# A nanobody against a Shewanella DUF3081 protein

The surface covered by the nanobody combined one face of a helix, several strands and the neighboring loops, mixing charged and hydrophobic side chains. It belonged to a DUF3081 domain-containing protein from an unclassified Shewanella. All structures here were modeled, so every effect on binding should be read as a prediction rather than a measurement.

Target sequence: MHNELDIRWALSVAGKIRDQGTLISNSDDPTLEYRLGTITLETDIDGYTIKLTDGRAKLTLFFHHKYELEYPDVTAMEGFMARLHELDKQSLE

Starting nanobody: QVQLQESGGGLVQSGGSLRLSCAASRNINDIEIMGWYRQAPGNQRELVASISRNGRTRYVDSVKGRFTISRDIAENTVYLQMNSLNPEDTAVYYCKGFRISRRDFGAYWGKGTQVTVSS

Folding the sequences together gives this model.
Amino acid sequence: MHNELDIRWALSVAGKIRDQGTLISNSDDPTLEYRLGTITLETDIDGYTIKLTDGRAKLTLFFHHKYELEYPDVTAMEGFMARLHELDKQSLE
Amino acid sequence: QVQLQESGGGLVQSGGSLRLSCAASRNINDIEIMGWYRQAPGNQRELVASISRNGRTRYVDSVKGRFTISRDIAENTVYLQMNSLNPEDTAVYYCKGFRISRRDFGAYWGKGTQVTVSS
């Protein structure tokens, strides 16, 4: 299940967060962060990955349809995925 | 797709100044981070300075106080003002942009401009 994440879907959700989220910056790092709901989209200053996180799970998207999903337990992973699906369902134009 | 075109490189004496420009083919408000990297012969390309979409900047320690990154949104251009140049600053300088869209994300590079600092 989690090994077959739809990368195009995940990128679409990231784009919604980028478009409609609140831009937040850490004073110590020029990395850009966007927050929509409980999900944060983080950018890598070197420009090769983007990350989505709810503070417990983290989805890293790489070039060429690769990803890594990190989580402490299944409950955290399932909650994270549910929150992404909730953002995806919101009517966002 | 973003096309980036650097200009402003050249030969300068130690202690001198140069200003590099990077013109973008897309509104730079749509680019998350733009920056300058440099590569001397035999070395890896390294970050020099970056500016994020919200205007925040970062510099590597070796250039702090000497280099200033800035941008002109109306001209879709990012600048690197380089003061107090020394021979160790000699390199090809590349402009880089990082953009996120709903369809893809990625880095875009210019072709580079040579900066040579003579002793």

Residues are numbered sequentially along each chain, without an antibody numbering scheme. Each candidate was built from and compared with the baseline, the best design up to that point. All changes were in the nanobody.

## p.Ala107Asn

Ala107 in CDR3 only grazed target Gly47. Its replacement with asparagine was expected to enhance affinity, and this candidate became the baseline. Asn107 hydrogen-bonded to the backbone of target Asp46, probably anchoring that loop in a way a methyl group could not.

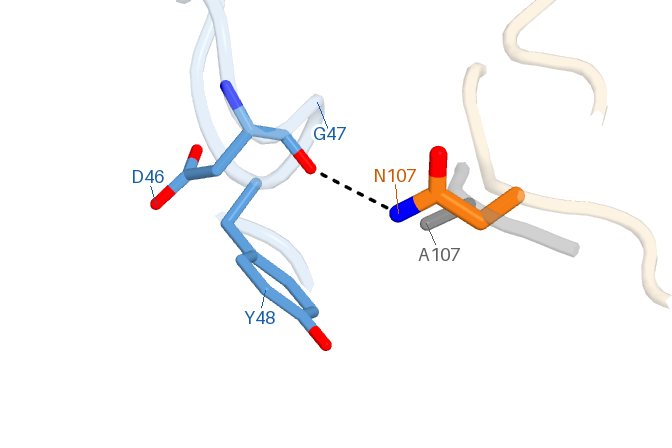
View of p.Ala107Asn near target Asp46, Gly47 and Tyr48, with the old side chain gray, the new one orange and target residues blue. Each close-up shows one of several predicted models, with close polar atoms joined by dashes; a bond that most other predictions lack is treated as absent in the text.

## p.Ser52Tyr and p.Phe98Leu

Ser52 in CDR2 rested against target Leu32, and Phe98 in CDR3 against target Thr43 and Gly47. The pair of changes was predicted to be strongly deleterious. No reliable binding position emerged, leaving it unclear whether added bulk or a lost ring mattered more.

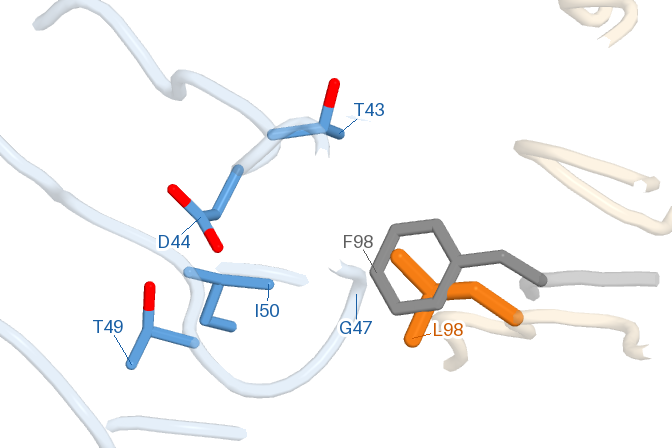
The p.Phe98Leu site beside target Thr43, Gly47 and Ile50.

## p.Arg102Asp and p.Phe105Ile

In CDR3, Arg102 formed a salt bridge with target Asp19, while Phe105 nestled among target Leu11, Tyr48, Ile50, Leu61, Phe62 and Phe63. This candidate was expected to be a much weaker binder. It could not be placed with confidence; charge repulsion and poorer filling of the hydrophobic patch were both plausible causes.

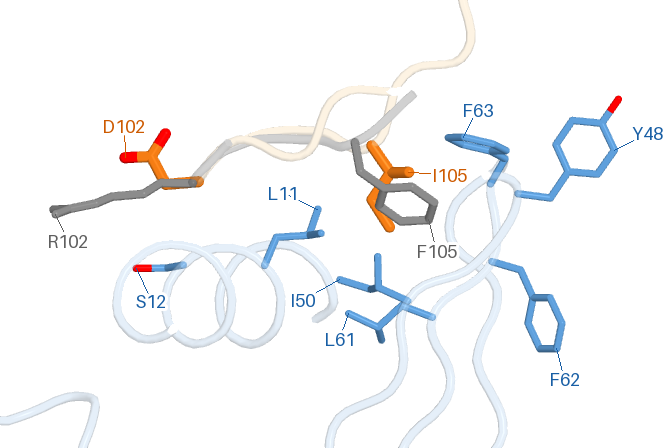
Changes p.Phe105Ile and p.Arg102Asp with target Leu11, Ser12, Ile50 and Phe62.

## p.Arg53Lys and p.Phe98Met

Arg53 in CDR2 hydrogen-bonded to target Tyr34, close to the like charge of target Arg18, and Phe98 lay against target Thr43 and Gly47. The predicted effect was negative. Both replacements kept those contacts, and Lys53 also reached target Leu32, so the contacts did not explain the loss.

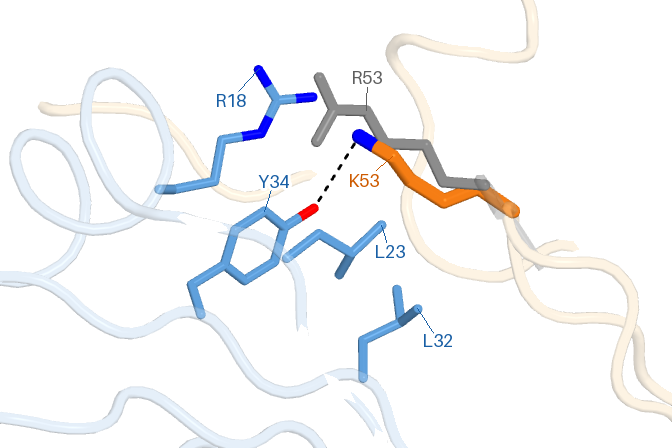
The p.Arg53Lys site among target Arg18, Leu32 and Tyr34.

## p.Ile31Phe and p.Arg53Trp

Ile31 in CDR1 brushed target Arg18, and Arg53 bonded to target Tyr34. Aromatics at both positions were expected to reduce affinity sharply. The modeled complex was uncertain, perhaps because one or both rings crowded the site.

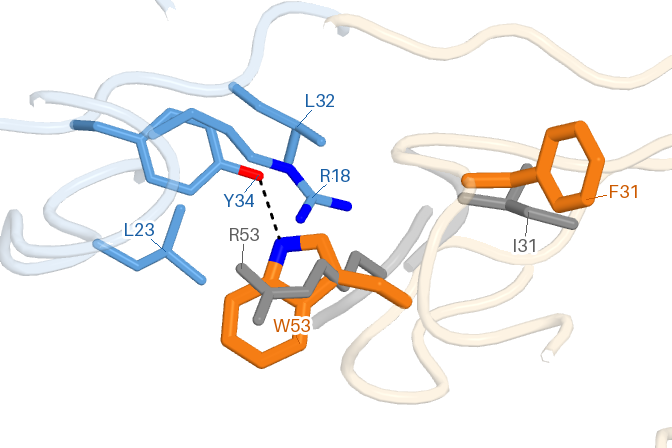
Changes p.Arg53Trp and p.Ile31Phe near target Arg18, Leu32 and Tyr34.

## p.Arg103His

Arg103 in CDR3 made only glancing contact with target Leu11. Histidine was predicted to be neutral, and the baseline stood. His103 was equally peripheral, suggesting that this side chain contributed little.

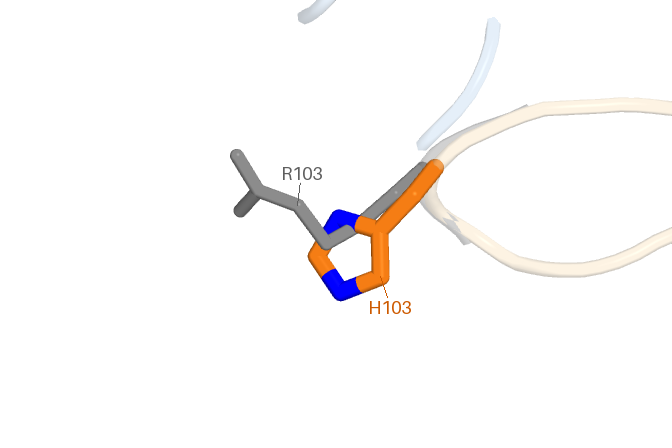
The p.Arg103His site, with no target residue near enough to draw.

## p.Ser52Tyr and p.Arg56Thr

In CDR2, Ser52 touched target Leu32, while Arg56 lay on target Ser27 and bonded to the backbone of target Asn26 and Asp29. Affinity was expected to stay about the same. Tyr52 added packing and a backbone hydrogen bond at target Pro30, whereas Thr56 held no lasting contact, so gain and loss may have canceled. Tyrosine could evidently fit at 52, shifting suspicion for the earlier pairing toward Leu98.

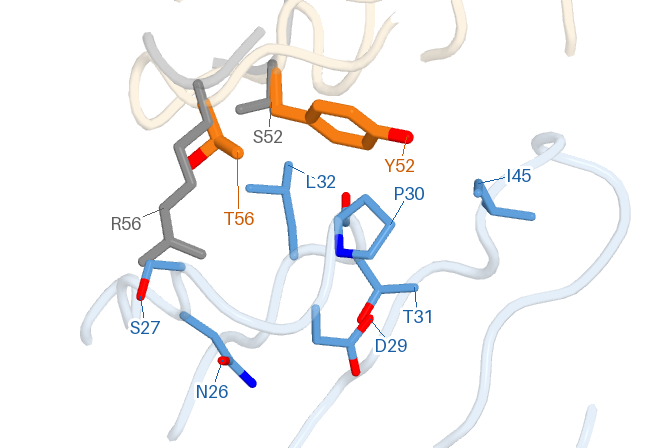
Changes p.Arg56Thr and p.Ser52Tyr along target Asn26, Ser27, Pro30 and Leu32.

## p.Glu32Tyr and p.Ile100Leu

Glu32 in CDR1 made a salt bridge with target Arg18 and a hydrogen bond with target Tyr34; Ile100 in CDR3 leaned on target Arg18 and Ile50. The predicted effect was strongly negative. No dependable arrangement was found. Losing the acid was a likely cause, although Leu100 could have contributed.

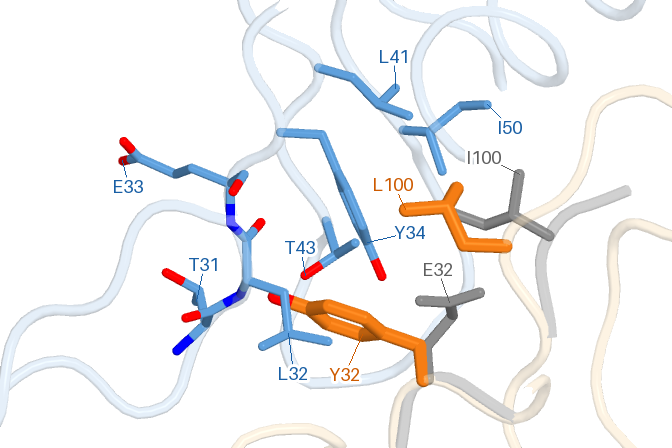
Changes p.Glu32Tyr and p.Ile100Leu, overlaid on the earlier design's pose, near target Leu32, Tyr34 and Ile50.

## p.Asp30Glu and p.Arg53Phe

Asp30 in CDR1 held target Arg18 through a salt bridge and a backbone hydrogen bond, and Arg53 bonded to target Tyr34. A far weaker binder was expected from this pair. Its position on the target was unresolved. The longer acid or the rigid ring might have disturbed the surroundings of target Arg18.

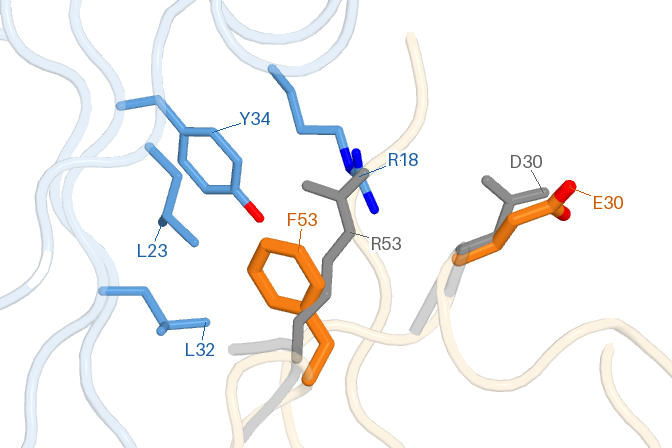
Changes p.Arg53Phe and p.Asp30Glu near target Arg18, Leu23 and Tyr34.

## p.Phe98Trp and p.Ser101Ala

Phe98 covered target Thr43 and Gly47, while Ser101, also in CDR3, skimmed target Leu11 and Gly15. Together the changes were predicted to be deleterious. Trp98 added packing with target Ile50 and a backbone hydrogen bond to target Gly47, and Ala101 remained marginal. These contacts offered no explanation for the decline.

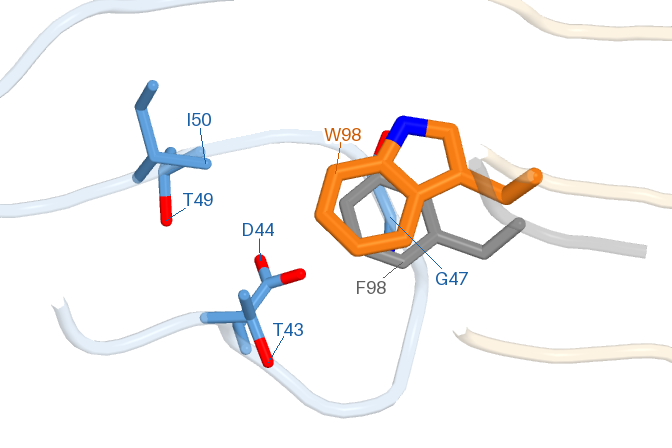
The p.Phe98Trp site beside target Thr43, Gly47 and Ile50.

## p.Arg102Trp and p.Asp104Gln

Arg102 paired with target Asp19, bonded backbone to backbone with target Ser12 and touched target Gly15 and Leu92. Asp104 in CDR3 scarcely reached target Leu11. The changes were expected to reduce affinity. Trp102 merely rested on target Ser12 and Gln104 stayed peripheral, making the lost arginine contacts the likelier cause.

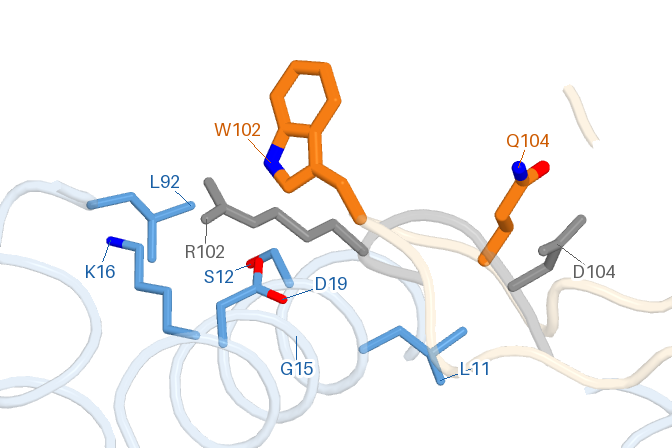
Changes p.Arg102Trp and p.Asp104Gln near target Leu11, Ser12 and Asp19.

## p.Phe105Tyr

Phe105 filled the hydrophobic patch around target Leu11, Ile50 and Leu61. Adding a hydroxyl had a negative predicted effect. Tyr105 bonded to the backbone of target Phe62 and Phe63 but kept its packing only with target Leu11 and Ile50. The hydrogen bonds apparently did not repay the loss of a close nonpolar fit.

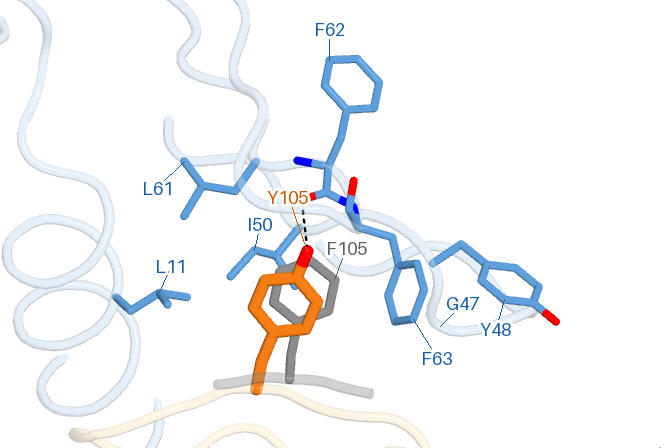
The p.Phe105Tyr site among target Leu11, Ile50, Phe62 and Phe63.

## p.Arg53Tyr

Arg53 bonded to target Tyr34 despite lying near target Arg18. Tyrosine was predicted to be highly deleterious, and no convincing complex was modeled. An aromatic here was thus enough to cause a large loss, probably through poor fit, and might also account for the tryptophan and phenylalanine candidates.

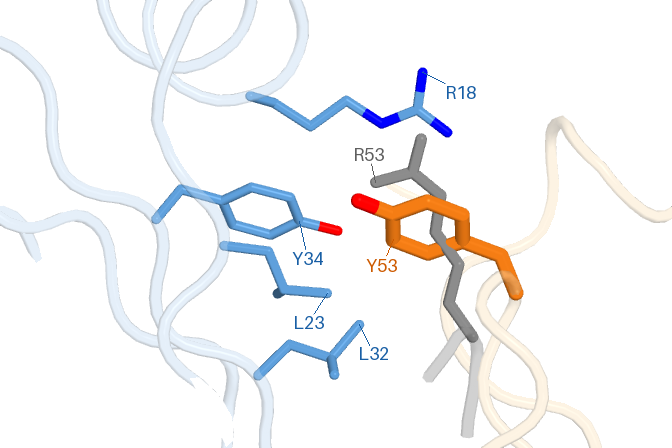
The p.Arg53Tyr site near target Arg18, Leu32 and Tyr34.

## p.Arg56Lys

Arg56 engaged the target loop at Asn26, Ser27 and Asp29. Lysine was expected to leave affinity essentially unchanged and was not retained. Lys56 lost the backbone hydrogen bonds and settled against target Asp28, suggesting that those bonds were dispensable.

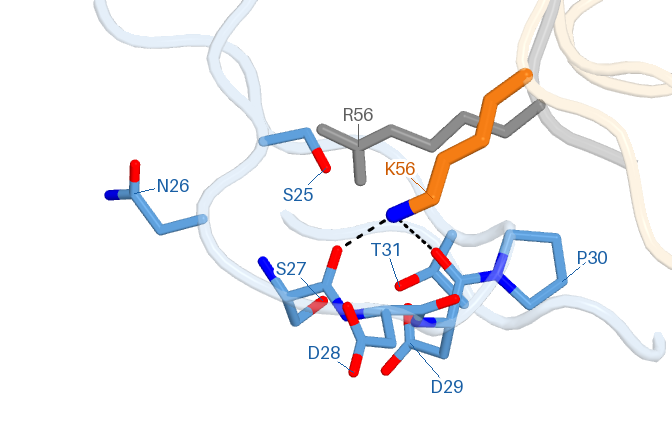
The p.Arg56Lys site along target Asn26, Ser27, Asp28 and Asp29.

## p.Ile33Leu and p.Asn54Asp

Ile33 in CDR1 lightly touched target Asp44 and Ile45, and Asn54 in CDR2 lay against target Leu32. The candidate was expected to be a stronger binder and became the baseline. Leu33 packed against target Ile45, while Asp54 kept target Leu32, reached target Leu23 and hydrogen-bonded to target Ser25. Either similarly sized replacement may have tightened the fit.

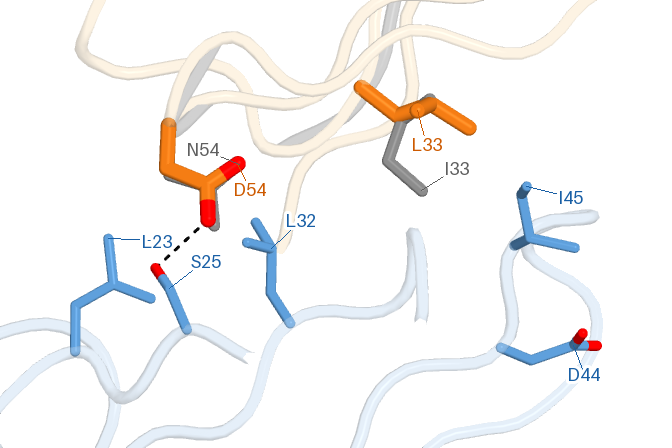
Changes p.Asn54Asp and p.Ile33Leu with target Leu23, Ser25, Leu32 and Ile45.

## p.Glu32Asp and p.Ser101Thr

Glu32 bonded to target Arg18 and Tyr34 and now also touched target Leu32; Ser101 grazed target Leu11 and Gly15. The pair was predicted to be beneficial, and both changes were carried forward. Asp32 preserved the salt bridge and hydrogen bond, while Thr101 remained peripheral. A shorter acid may have held these bonds with less flexibility, but the contacts did not settle the cause, and the bonds from Arg53 to target Tyr34 and from Asp54 to target Ser25 disappeared.

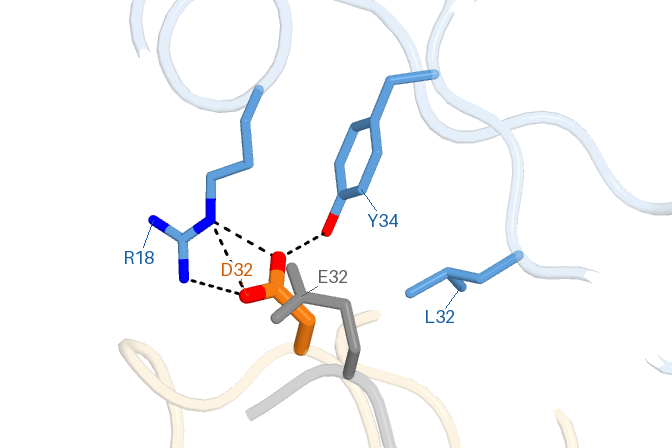
The p.Glu32Asp site beside target Arg18, Leu32 and Tyr34.

## p.Ser52Phe and p.Arg53Ile

In this baseline, Ser52 hardly reached target Leu23 and Leu32, and Arg53 simply sat near target Arg18. The hydrophobic replacements were expected to reduce affinity. Phe52 spread over target Pro30, Thr31, Leu32 and Ile45, and Ile53 met target Leu23 and Leu32. However, Asp32 lost its packing with target Arg18 and Asp54 with target Leu23, so the new contacts may have displaced useful ones.

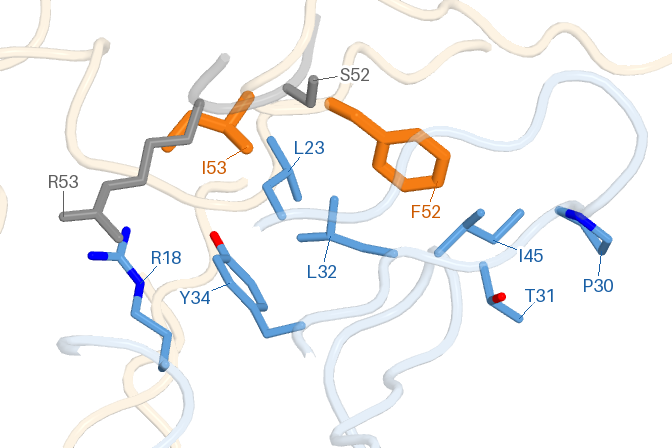
Changes p.Ser52Phe and p.Arg53Ile near target Arg18, Leu23, Pro30 and Leu32.

## p.Arg53Ile

Arg53, still beside the positive charge of target Arg18, was replaced on its own. The predicted effect was negative. Ile53 made only faint contacts, while Leu33 lost its packing with target Ile45 and Phe105 with target Phe63. Arginine may have supported the overall seating of the nanobody despite the apparent repulsion.

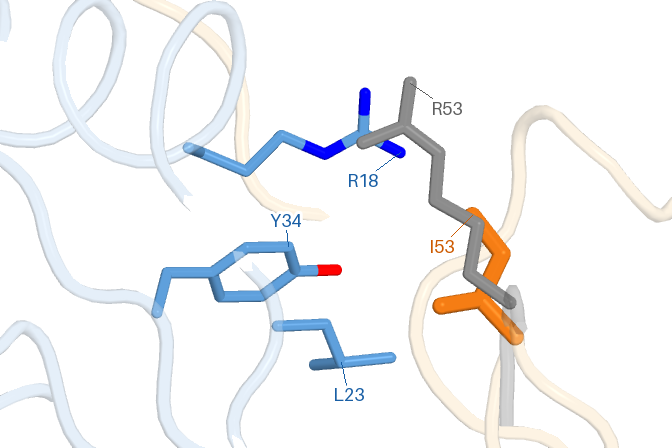
The p.Arg53Ile site near target Arg18, Leu23 and Tyr34.

## The final design

The best design carried p.Glu32Asp, p.Ile33Leu, p.Asn54Asp, p.Ser101Thr and p.Ala107Asn. It was expected to be a much stronger binder than the starting nanobody, although its interface was modeled with only moderate confidence.

Final sequence: QVQLQESGGGLVQSGGSLRLSCAASRNINDIDLMGWYRQAPGNQRELVASISRDGRTRYVDSVKGRFTISRDIAENTVYLQMNSLNPEDTAVYYCKGFRITRRDFGNYWGKGTQVTVSS

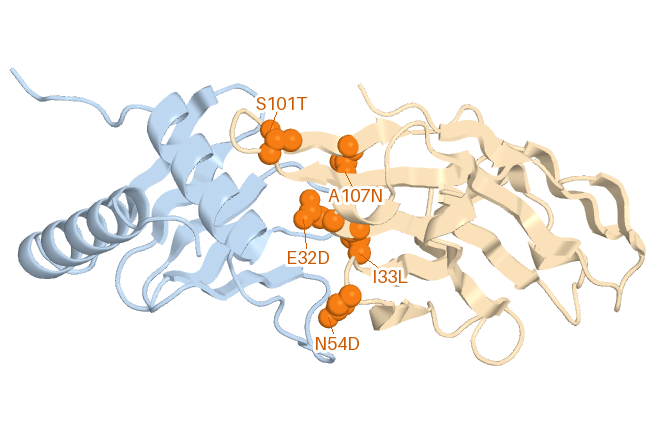
The final complex, with the target pale blue, the nanobody pale orange and side chains differing from the start as orange spheres.

## What the target wants from a binder

The predictions favored charge pairing along the target helix: short acids at nanobody positions 30 and 32 facing target Arg18, and arginine at 102 facing target Asp19. They favored nonpolar packing from Phe105 in the patch around target Leu11, Ile50 and Phe62, Phe98 over target Thr43 and Gly47, and Ile100 against target Ile50. Asn107 supplied a hydrogen bond to the backbone of target Asp46, with Leu33 against target Ile45 and Asp54 against target Leu23. Of these positions, only 105 and 107 were tested alone.

Positions 56 and 103 appeared tolerant. The predictions argued against replacing Arg53, especially with an aromatic, against a hydroxyl on Phe105, and against combinations that removed the salt bridges or Phe98. Extra contacts from larger side chains did not by themselves improve predicted binding; the gains came from modest changes that preserved the charge pairs and hydrophobic packing.